Mutations in an antibody Fv against a DUF5615 domain-containing protein

Target, a DUF5615 domain-containing protein from Planctomycetota: MLDSPDLESLFVRLYLDRHIMTRLEVDLRGRGFDVLRTEEAGNDTAPDEEQLAFSTAANRAILTFNTRDFATLHEQWLAASRPHAGVIVSRQLSSREYGTLLHRMLRLLNHFSADDMANNLVHLEQFK

Starting heavy and light chains, each numbered sequentially: VH: QVQLQQPGAELVQPGTSVRLSCKASGYTFTDFLIHWVKQRPGQGLEWIGEILPYDDFTNYNEKFKTKATLTVDKSSSTAYMQLSSLTSEDSAVYYCTRVGRGGIAFAYWGQGTLVTVSA VL: DIQMTQSPASLSASVGETVTITCRASGNVGKTVAWYQQKQGKSPQLLVYNANKLLDGVPSRFSGSESGTQYSLKINSLQPEDFGSYYCQHYDILPYTFGSGTKLELK

Folding the sequences together gives this model.
């Protein structure tokens, strides 16, 4: 079997906010998930609304520890009938909690499609 | 084009260690985890653990945490599994495997190495 | 850990019959279930991923389905090359686990 180019992904594609541990990017990519960091996109200094606009244009759900600001953006975009590709929020996790972060992300990625994430804000804590 | 090459067999003595190899080709070795799977006759398949060649990050099934040690050699695109303190329960076929692109289950398998721990 | 309870352990069938093999997950693994075929002396081969997606090149007589935490592999109109062992596997959270296997034998 050959490694096919351009297989349709059945999993949500991710955009990681700059505060997300770089280990998560490497781990998820090694498992075959499609992950982009804000630094790789050249977007690491942009404000939160531009981050959400970028992730949406790239058809990626954004993962962030900045729950309050992105919850506000989500509500504002919904009120303005402006679609987005999904927002994943979590409380700040320490390096000792990395296993929890990875576990919850795997649960989310393996249970939610891109269609399930579209226009939704989910709290990572709900994935046990 | 993705290939995982394993030697066919190892005959070893109880109480010793063995190092099994898995040579990868046809893709960028550091981009994907290498997983290891044990198969004893009649007991099915067991996931042993995984290693990411990029930074040697490992996760082990708790059942194998003291039995198996996973390493890689990036320069030769080869993953290794060392099995220690061998007993007859370690006699099995051991596979290395990789997921498909996009998170597809184990799409690529080595041919397996039959380890026989002599009495 | 999530366990995959596979049944039956063995199954005798004739060419042309339709058979179904099942796995029950001990927790919710969503669609992240695969089915493998293993012919005598060979490595496992992926047949089905994401519960019901056939890998390219797998005959259409194979189908996967899910209902709650139960997953099934159905083989319509068995062919001689279909005899061998079948395993389910979840790949949701670590550790990944396999069903105990089903040996499909010619009756």
């Amino acid at each position: 079997m050959l490694d096919s180019p351009d297989l349709e992904s059945l999993f949500v594609r991710l955009y990681l906010d700059r505060h997300i541990m770089t280990r998560l990017e490497v781990d998820l990519r090694g498992r075959g998930f499609d992950v982009l960091r804000t630094e790789e996109a050249g977007n690491d200094t942009a404000p939160d609304e531009e981050q959400l606009a970028f992730s949406t244009a790239a058809n990626r759900a954004i993962l962030t520890f900045n729950t309050r600001d992105f919850a506000t953006l989500h509500e504002q975009w919904l009120a303005a009938s402006r679609p987005h590709a999904g927002v994943i929020v979590s409380r700040q996790l320490s390096s000792r909690e990395y296993g929890t972060l990875l576990h919850r992300m795997l649960r989310l990625l393996n249970h939610f499609s891109a269609d399930d994430m579209a226009n939704n804000l989910v709290h990572l804590e709900q994935f046990k | 084009q993705v290939q995982l090459q394993q030697p066919g067999a190892e005959l070893v003595q109880p109480g010793t260690s063995v190092r099994l190899s898995c040579k990868a080709s046809g893709y960028t070795f550091t981009d994907f985890l290498i997983h290891w799977v044990k198969q004893r006759p009649g007991q099915g398949l067991e996931w042993i653990g995984e290693i990411l060649p990029y930074d040697d990050f490992t996760n082990y099934n708790e059942k194998f945490k003291t039995k198996a040690t996973l390493t890689v050699d990036k320069s030769s695109s080869t993953a290794y599994m060392q099995l220690s303190s061998l007993t007859s329960e370690d006699s099995a076929v051991y596979y290395c495997t990789r997921v498909g692109r996009g998170g597809i289950a184990f799409a690529y398998w080595g041919q397996g190495t039959l380890v026989t721990v002599s009495a | 850990d999530i366990q995959m309870t596979q049944s039956p352990a063995s199954l005798s069938a004739s060419v042309g019959e339709t058979v179904t093999i099942t796995c029950r997950a001990s927790g919710n693994v969503g669609k992240t279930v695969a089915w493998y075929q293993q012919k005598q002396g060979k490595s496992p081969q992926l047949l089905v991923y994401n519960a019901n997606k056939l890998l390219d090149g797998v005959p259409s007589r194979f189908s996967g389905s899910e209902s709650g935490t139960q997953y099934s592999l159905k083989i319509n109109s068995l062919q001689p090359e279909d005899f061998g062992s079948y395993y389910c596997q979840h790949y949701d959270i670590l550790p990944y686990t396999f069903g105990s296997g089903t040996k499909l034998e010619l009756k």

All structures and outcomes here are computed from models of the interface, not measured.

1. Light Asp92, in CDR-L3, lies against target Arg107, forms a salt bridge with it, and hydrogen-bonds to target His111 and, through its backbone, Asn110. Is the light Asp92Thr variant predicted to bind more strongly than the starting design?

Prediction: No, it appears to bind far more weakly, and the starting design remains the parent. No reliable binding pose emerges. Threonine has no charge to pair with the arginine, which is a likely cause.

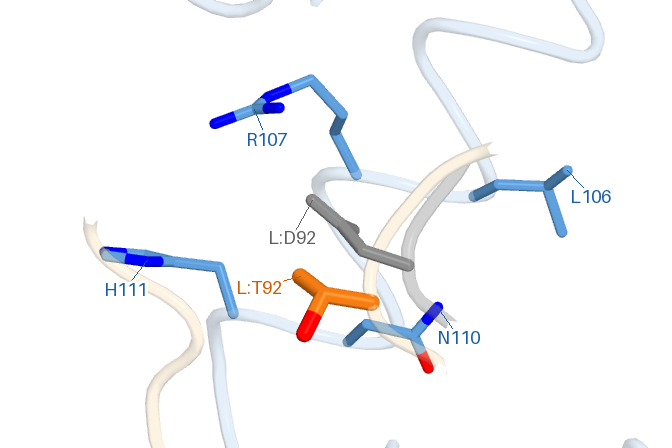
Light Asp92Thr near target Leu106, Arg107, Asn110 and His111, with the old side chain gray, the new one orange and target residues blue. Each close-up shows one of several predicted models, with close polar atoms joined by dashes; a bond that most other predictions lack is treated as absent in the text.

2. Heavy Phe32, in CDR-H1, rests against target Gly32. Which direction does the predicted affinity move with heavy Phe32Pro?

Prediction: Upward, and this variant becomes the parent. Proline only grazes target Arg29 and Gly30. Elsewhere, heavy Arg101 gains a salt bridge to target Glu8, and light Lys31 and Tyr49 reach target His111 and Phe11, while heavy Leu52 and Phe57 lose packing. The benefit may be indirect, with proline's constrained backbone changing how the loops sit.

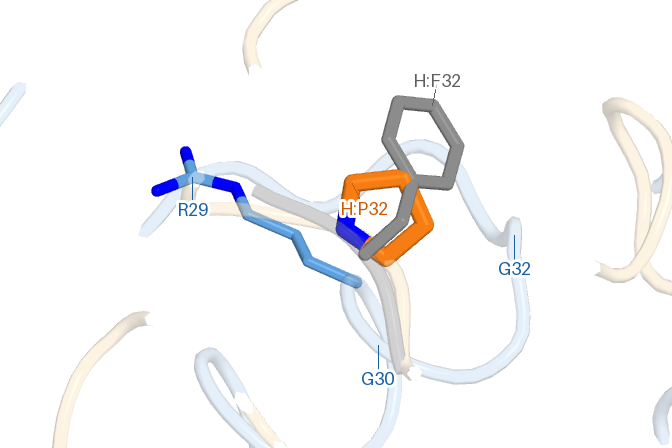
Heavy Phe32Pro near target Arg29, Gly30 and Gly32.

3. Heavy Gly103, in CDR-H3, makes only faint contact with target Arg31, Gly32, Phe33 and Asn110. Does heavy Gly103Arg render the modelled antibody less effective at binding?

Prediction: Yes, less effective, so the parent stays. Arginine lies against target Phe11 and Phe33 and hydrogen-bonds to Asn110, but the antibody shifts. Heavy Ile104 leaves target Phe11, and heavy Asp31 loses its backbone hydrogen bond to target Gly30. Making room for arginine seems to cost more than its contacts repay.

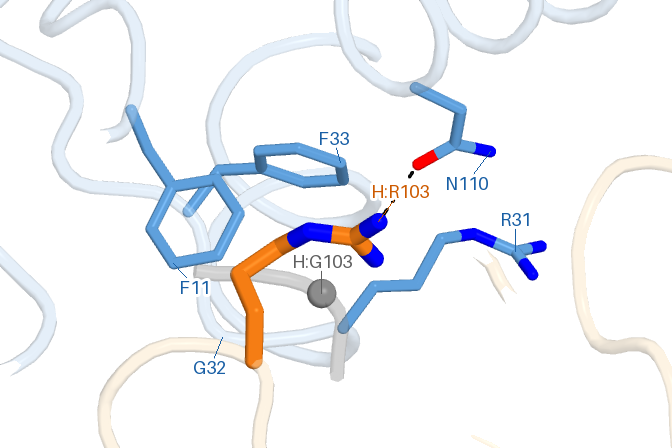
Heavy Gly103Arg near target Phe11, Arg31, Gly32, Phe33 and Asn110.

4. Heavy Asp56, in CDR-H2, has no consistent contact with the target. Is heavy Asp56Gly expected to be affinity-enhancing, affinity-reducing or affinity-neutral?

Prediction: Strongly affinity-reducing, and the mutation is dropped. Glycine makes no lasting contact either, yet the pose changes, breaking the hydrogen bonds from heavy Asp31 to target Gly30 and from light Asn28 to target Arg107. Local contacts do not explain this, though glycine may loosen the loop.

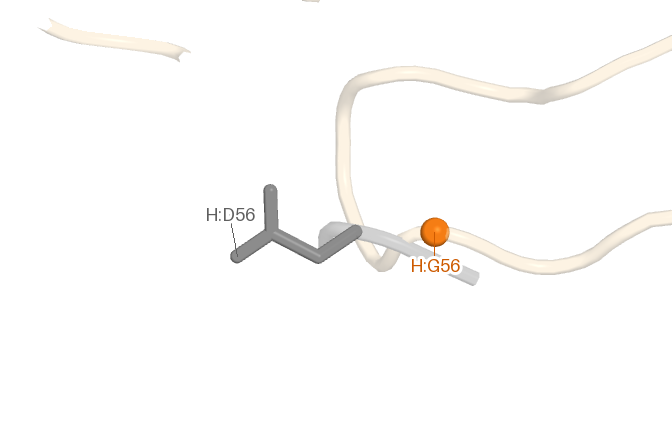
Heavy Asp56Gly, with no target residue close enough to be drawn.

5. Heavy Leu33, in CDR-H1, packs against target Gly30 and Arg31 and shares a backbone hydrogen bond with that glycine. Is the heavy Leu33Ala variant predicted to bind more strongly?

Prediction: No, it appears comparable, and the parent is kept. The backbone bond survives, while the local packing and the salt bridge from heavy Glu50 to target Arg31 disappear. This suggests that leucine's side chain adds little overall.

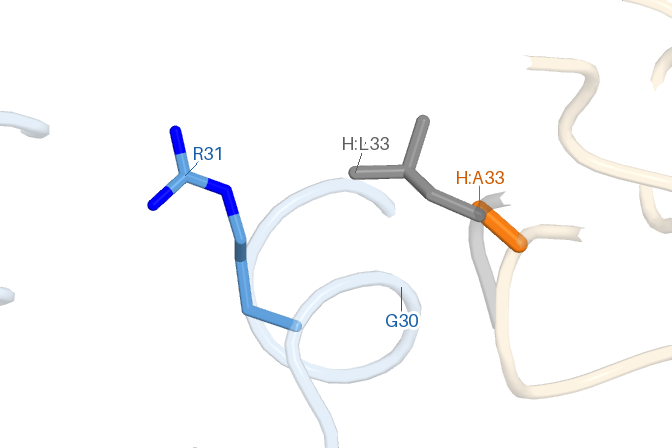
Heavy Leu33Ala near target Gly30 and Arg31.

6. Heavy Gly102, in CDR-H3, hydrogen-bonds backbone to backbone with target Gly32. Which direction does the computed affinity move with heavy Gly102Leu?

Prediction: Sharply downward, so the parent stays. The backbone bond persists, but the antibody repositions and heavy Arg101 loses its hold on target Asp3 and Glu8. Where the backbones approach so closely, glycine's small size or flexibility probably matters.

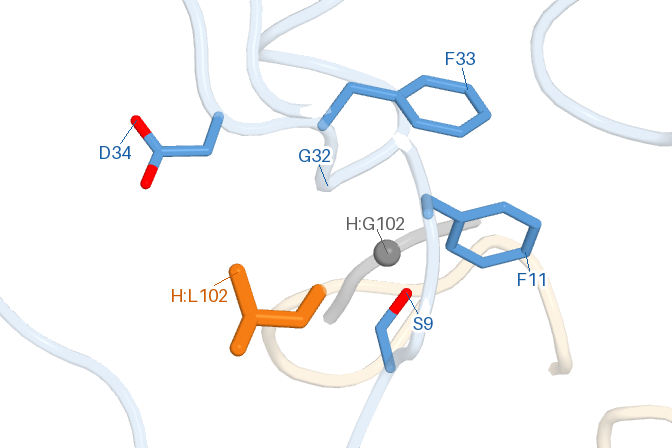
Heavy Gly102Leu near target Ser9, Phe11, Gly32, Phe33 and Asp34.

7. Heavy Ile104, in CDR-H3, sits against target Phe11. Does heavy Ile104Tyr render the modelled antibody less effective at binding?

Prediction: Yes, far less effective, and it is not kept. Tyrosine meets target Arg31 and Phe33 instead, in an altered pose that separates heavy Tyr108 from target Leu2. The compact, nonpolar isoleucine likely fits beside target Phe11 better than a longer ring with a polar tip.

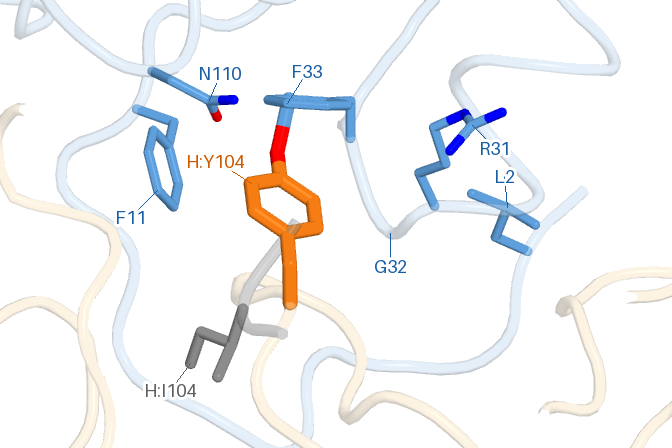
Heavy Ile104Tyr near target Leu2, Phe11, Arg31, Gly32, Phe33 and Asn110.

8. Light Tyr49, a framework residue, also touches target Phe11. Is light Tyr49Glu predicted to be affinity-enhancing, affinity-reducing or affinity-neutral?

Prediction: Strongly affinity-reducing, leaving the parent unchanged. Glutamate finds no stable partner, the pose moves, and heavy Arg101 parts from target Asp3 and Glu8. A charged carboxylate is probably a poor substitute for an aromatic ring against phenylalanine.

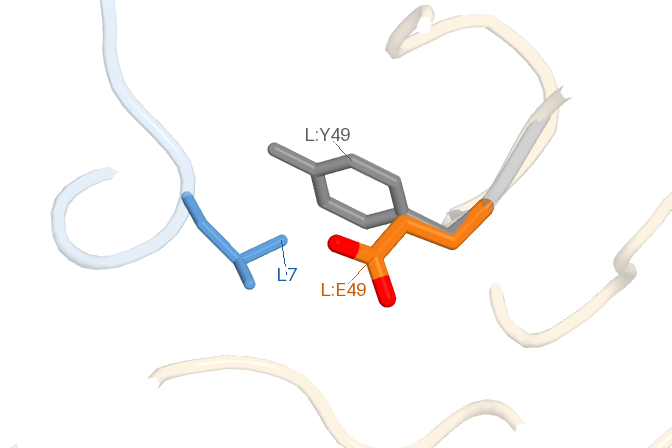
Light Tyr49Glu near target Leu7, with the parent laid onto the new pose.

9. Heavy Arg101, in CDR-H3, hydrogen-bonds to the backbone of target Asp3 and forms a close-packed salt bridge with target Glu8. Light Asp92 pairs with target Arg107. Is the variant combining heavy Arg101Ala and light Asp92Gly predicted to bind more strongly?

Prediction: No, it appears to bind far more weakly, and neither mutation is kept. The antibody cannot be placed with confidence. Both mutations remove a charge that complemented the target, a plausible cause, but their effects cannot be separated.

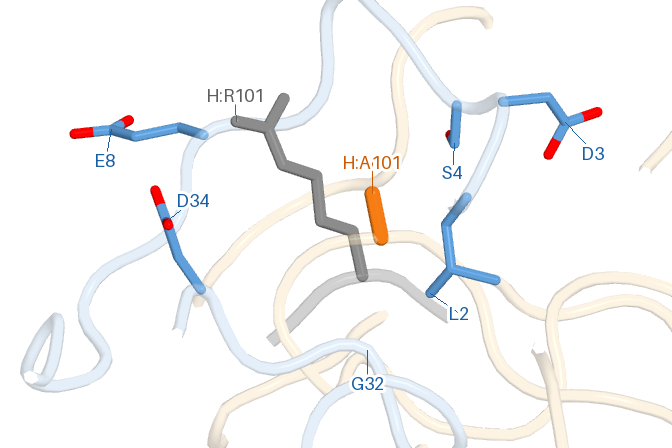
Heavy Arg101Ala near target Leu2, Asp3, Ser4, Glu8, Gly32 and Asp34.

10. Heavy Asp31, in CDR-H1, shares a backbone hydrogen bond with target Gly30, while heavy Leu52, in CDR-H2, just brushes target Val26, Asp27 and Gly30. Which direction does the predicted affinity move with heavy Asp31Ser and Leu52Met together?

Prediction: Downward, so both are dropped. Methionine settles against target Val26 and Gly30, but serine loses the backbone bond and only skims target Arg29 and Gly30. Heavy Arg101 also loses its bonds to target Asp3 and Glu8. These polar losses may outweigh the added packing, though neither mutation can be singled out.

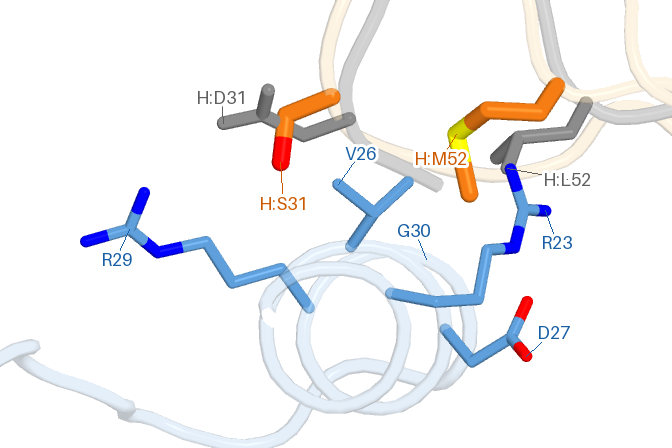
Heavy Leu52Met and Asp31Ser near target Arg23, Val26, Asp27, Arg29 and Gly30.

11. In CDR-H3, heavy Gly100 lightly touches target Arg31 and Gly32, and heavy Tyr108 rests on target Leu2. Do heavy Gly100Thr and Tyr108Lys together render the modelled antibody less effective at binding?

Prediction: Yes, far less effective, and the parent stays. Threonine reaches target Leu7, lysine holds no regular contact, and the pose changes, taking heavy Ile104 off target Phe11. Extra bulk in the loop, loss of the aromatic ring, or both could be responsible.

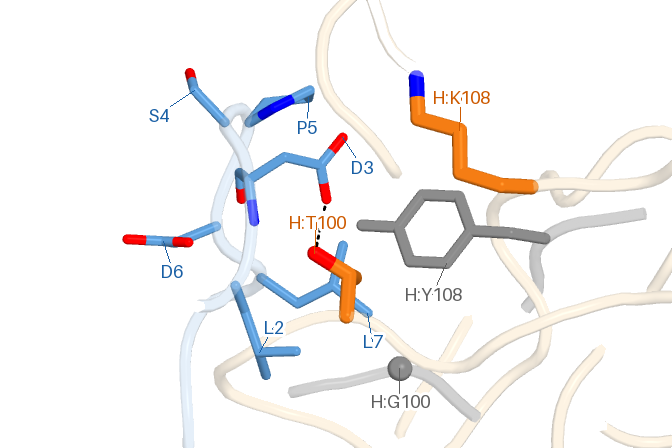
Heavy Gly100Thr and Tyr108Lys near target residues Leu2 through Leu7.

12. Heavy Leu33 still lies against target Gly30 and Arg31, with its backbone bonded to that glycine. Is heavy Leu33Tyr expected to be affinity-enhancing, affinity-reducing or affinity-neutral?

Prediction: Affinity-enhancing, and this variant becomes the parent. Tyrosine keeps those contacts and adds a hydrogen bond to target Asp27. Heavy Phe57 regains target Arg23, and heavy Arg101 and Tyr108 gain hydrogen bonds to target Asp3. Since alanine was comparable to leucine, the benefit probably comes from tyrosine's reach and hydroxyl group more than from the packing leucine already offered.

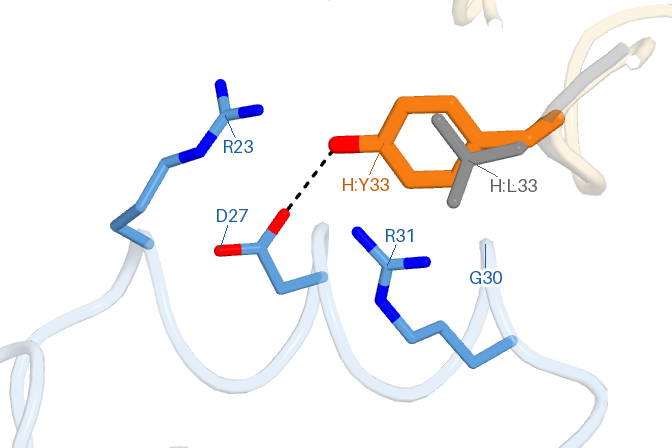
Heavy Leu33Tyr near target Arg23, Asp27, Gly30 and Arg31.

13. Heavy Pro32 grazes target Arg29 and Gly30, and light Gly30, in CDR-L1, scarcely reaches target Arg107. Is the variant combining the reversion heavy Pro32Phe with light Gly30Asn predicted to bind more strongly?

Prediction: Yes, it appears to bind more strongly, and both mutations pass into the parent. Phenylalanine again rests on target Gly32. Asparagine packs against target Arg107, hydrogen-bonds to that residue's backbone, and uses its own backbone to bond with target His111. These bonds are a plausible source of the gain, given that proline earlier outperformed phenylalanine, but neither mutation is tested alone in this parent.

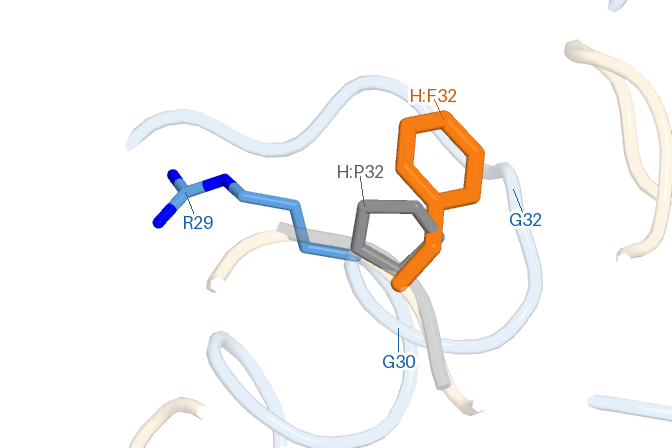
Heavy Pro32Phe near target Arg29, Gly30 and Gly32.

14. In this parent, heavy Gly103 remains in glancing contact with target Arg31, Gly32, Phe33 and Asn110. Which direction does the computed affinity move with heavy Gly103Arg now?

Prediction: Downward, so glycine stays. Arginine lies against target Phe33 and Leu106, while light Asn30 loses its hydrogen bond to the backbone of target Arg107. In both parents arginine gains contacts as others are lost, suggesting that a long, charged side chain fits poorly here.

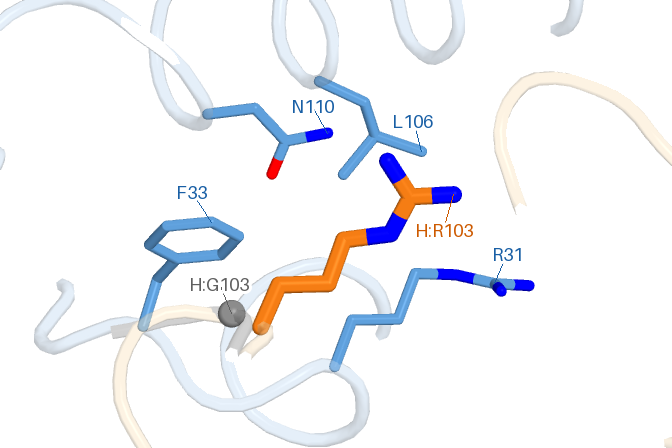
Heavy Gly103Arg near target Arg31, Phe33, Leu106 and Asn110.

15. Heavy Asp31 now packs against target Arg29 as well as bonding backbone to backbone with target Gly30. Does heavy Asp31Tyr render the modelled antibody less effective at binding?

Prediction: No, about equally effective, and the parent is retained. Tyrosine preserves both interactions, although some others lapse, including the salt bridge from heavy Arg98 to target Asp3. The backbone bond may matter more here than the side chain's charge, which would fit its loss in the less favorable serine-containing variant.

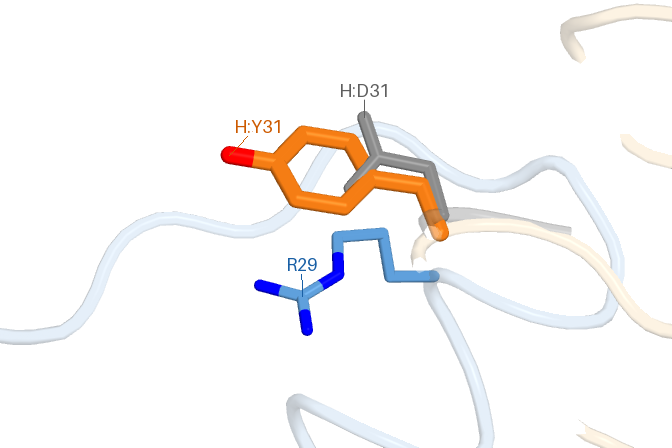
Heavy Asp31Tyr near target Arg29.

16. Heavy Phe57, in CDR-H2, lies against target Arg23. Is heavy Phe57Tyr predicted to be affinity-enhancing, affinity-reducing or affinity-neutral?

Prediction: About affinity-neutral, so the parent stays. Tyrosine makes the same contact, while heavy Tyr33 loses its packing against target Asp27. Either ring seems to suit the arginine, and the added hydroxyl finds no evident partner.

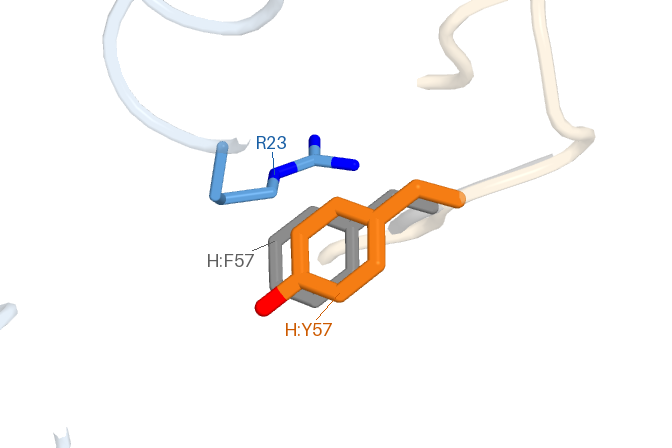
Heavy Phe57Tyr near target Arg23.

The best design overall comes from trial 13 and is predicted to bind far better than the start, with a confidently modelled interface. Because heavy Phe32 is restored, it differs from the start only by heavy Leu33Tyr and light Gly30Asn.

Final sequences: VH: QVQLQQPGAELVQPGTSVRLSCKASGYTFTDFYIHWVKQRPGQGLEWIGEILPYDDFTNYNEKFKTKATLTVDKSSSTAYMQLSSLTSEDSAVYYCTRVGRGGIAFAYWGQGTLVTVSA VL: DIQMTQSPASLSASVGETVTITCRASGNVNKTVAWYQQKQGKSPQLLVYNANKLLDGVPSRFSGSESGTQYSLKINSLQPEDFGSYYCQHYDILPYTFGSGTKLELK

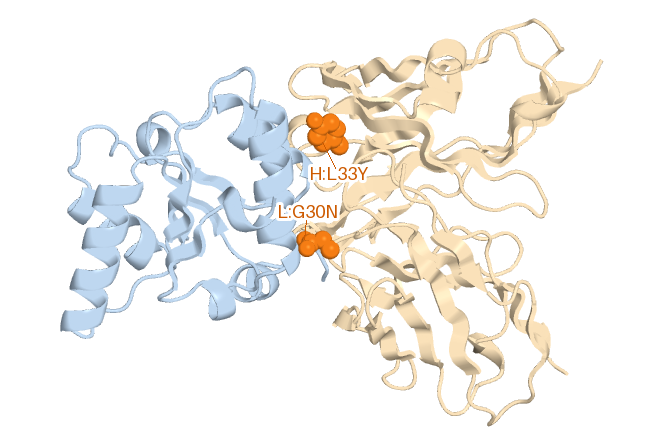
The whole final complex, with the target pale blue, the antibody pale orange and the side chains that differ from the start as orange spheres.

Along target Arg23 to Gly32, the predictions favor backbone hydrogen bonds from heavy positions 31, 33 and 102, supported by a tyrosine at heavy 33 that reaches target Arg23 and Asp27. Heavy 31 accepts aspartate or tyrosine, and heavy 57 phenylalanine or tyrosine. Around target Arg107 and His111, they favor an acidic side chain at light 92 and a hydrogen-bonding asparagine at light 30, tested together with heavy Phe32. Target Phe11 is best met by nonpolar or aromatic partners, heavy Ile104 and light Tyr49. Heavy Arg101 and Tyr108 appear to suit the target's N-terminal stretch, although each is changed only alongside another mutation.

The predictions disfavor bulky replacements for heavy Gly102 and Gly103, tyrosine at heavy 104, a negative charge at light 49 and loss of the charge at light 92. They also disfavor glycine in place of heavy Asp56, even though that residue makes no consistent contact with the target.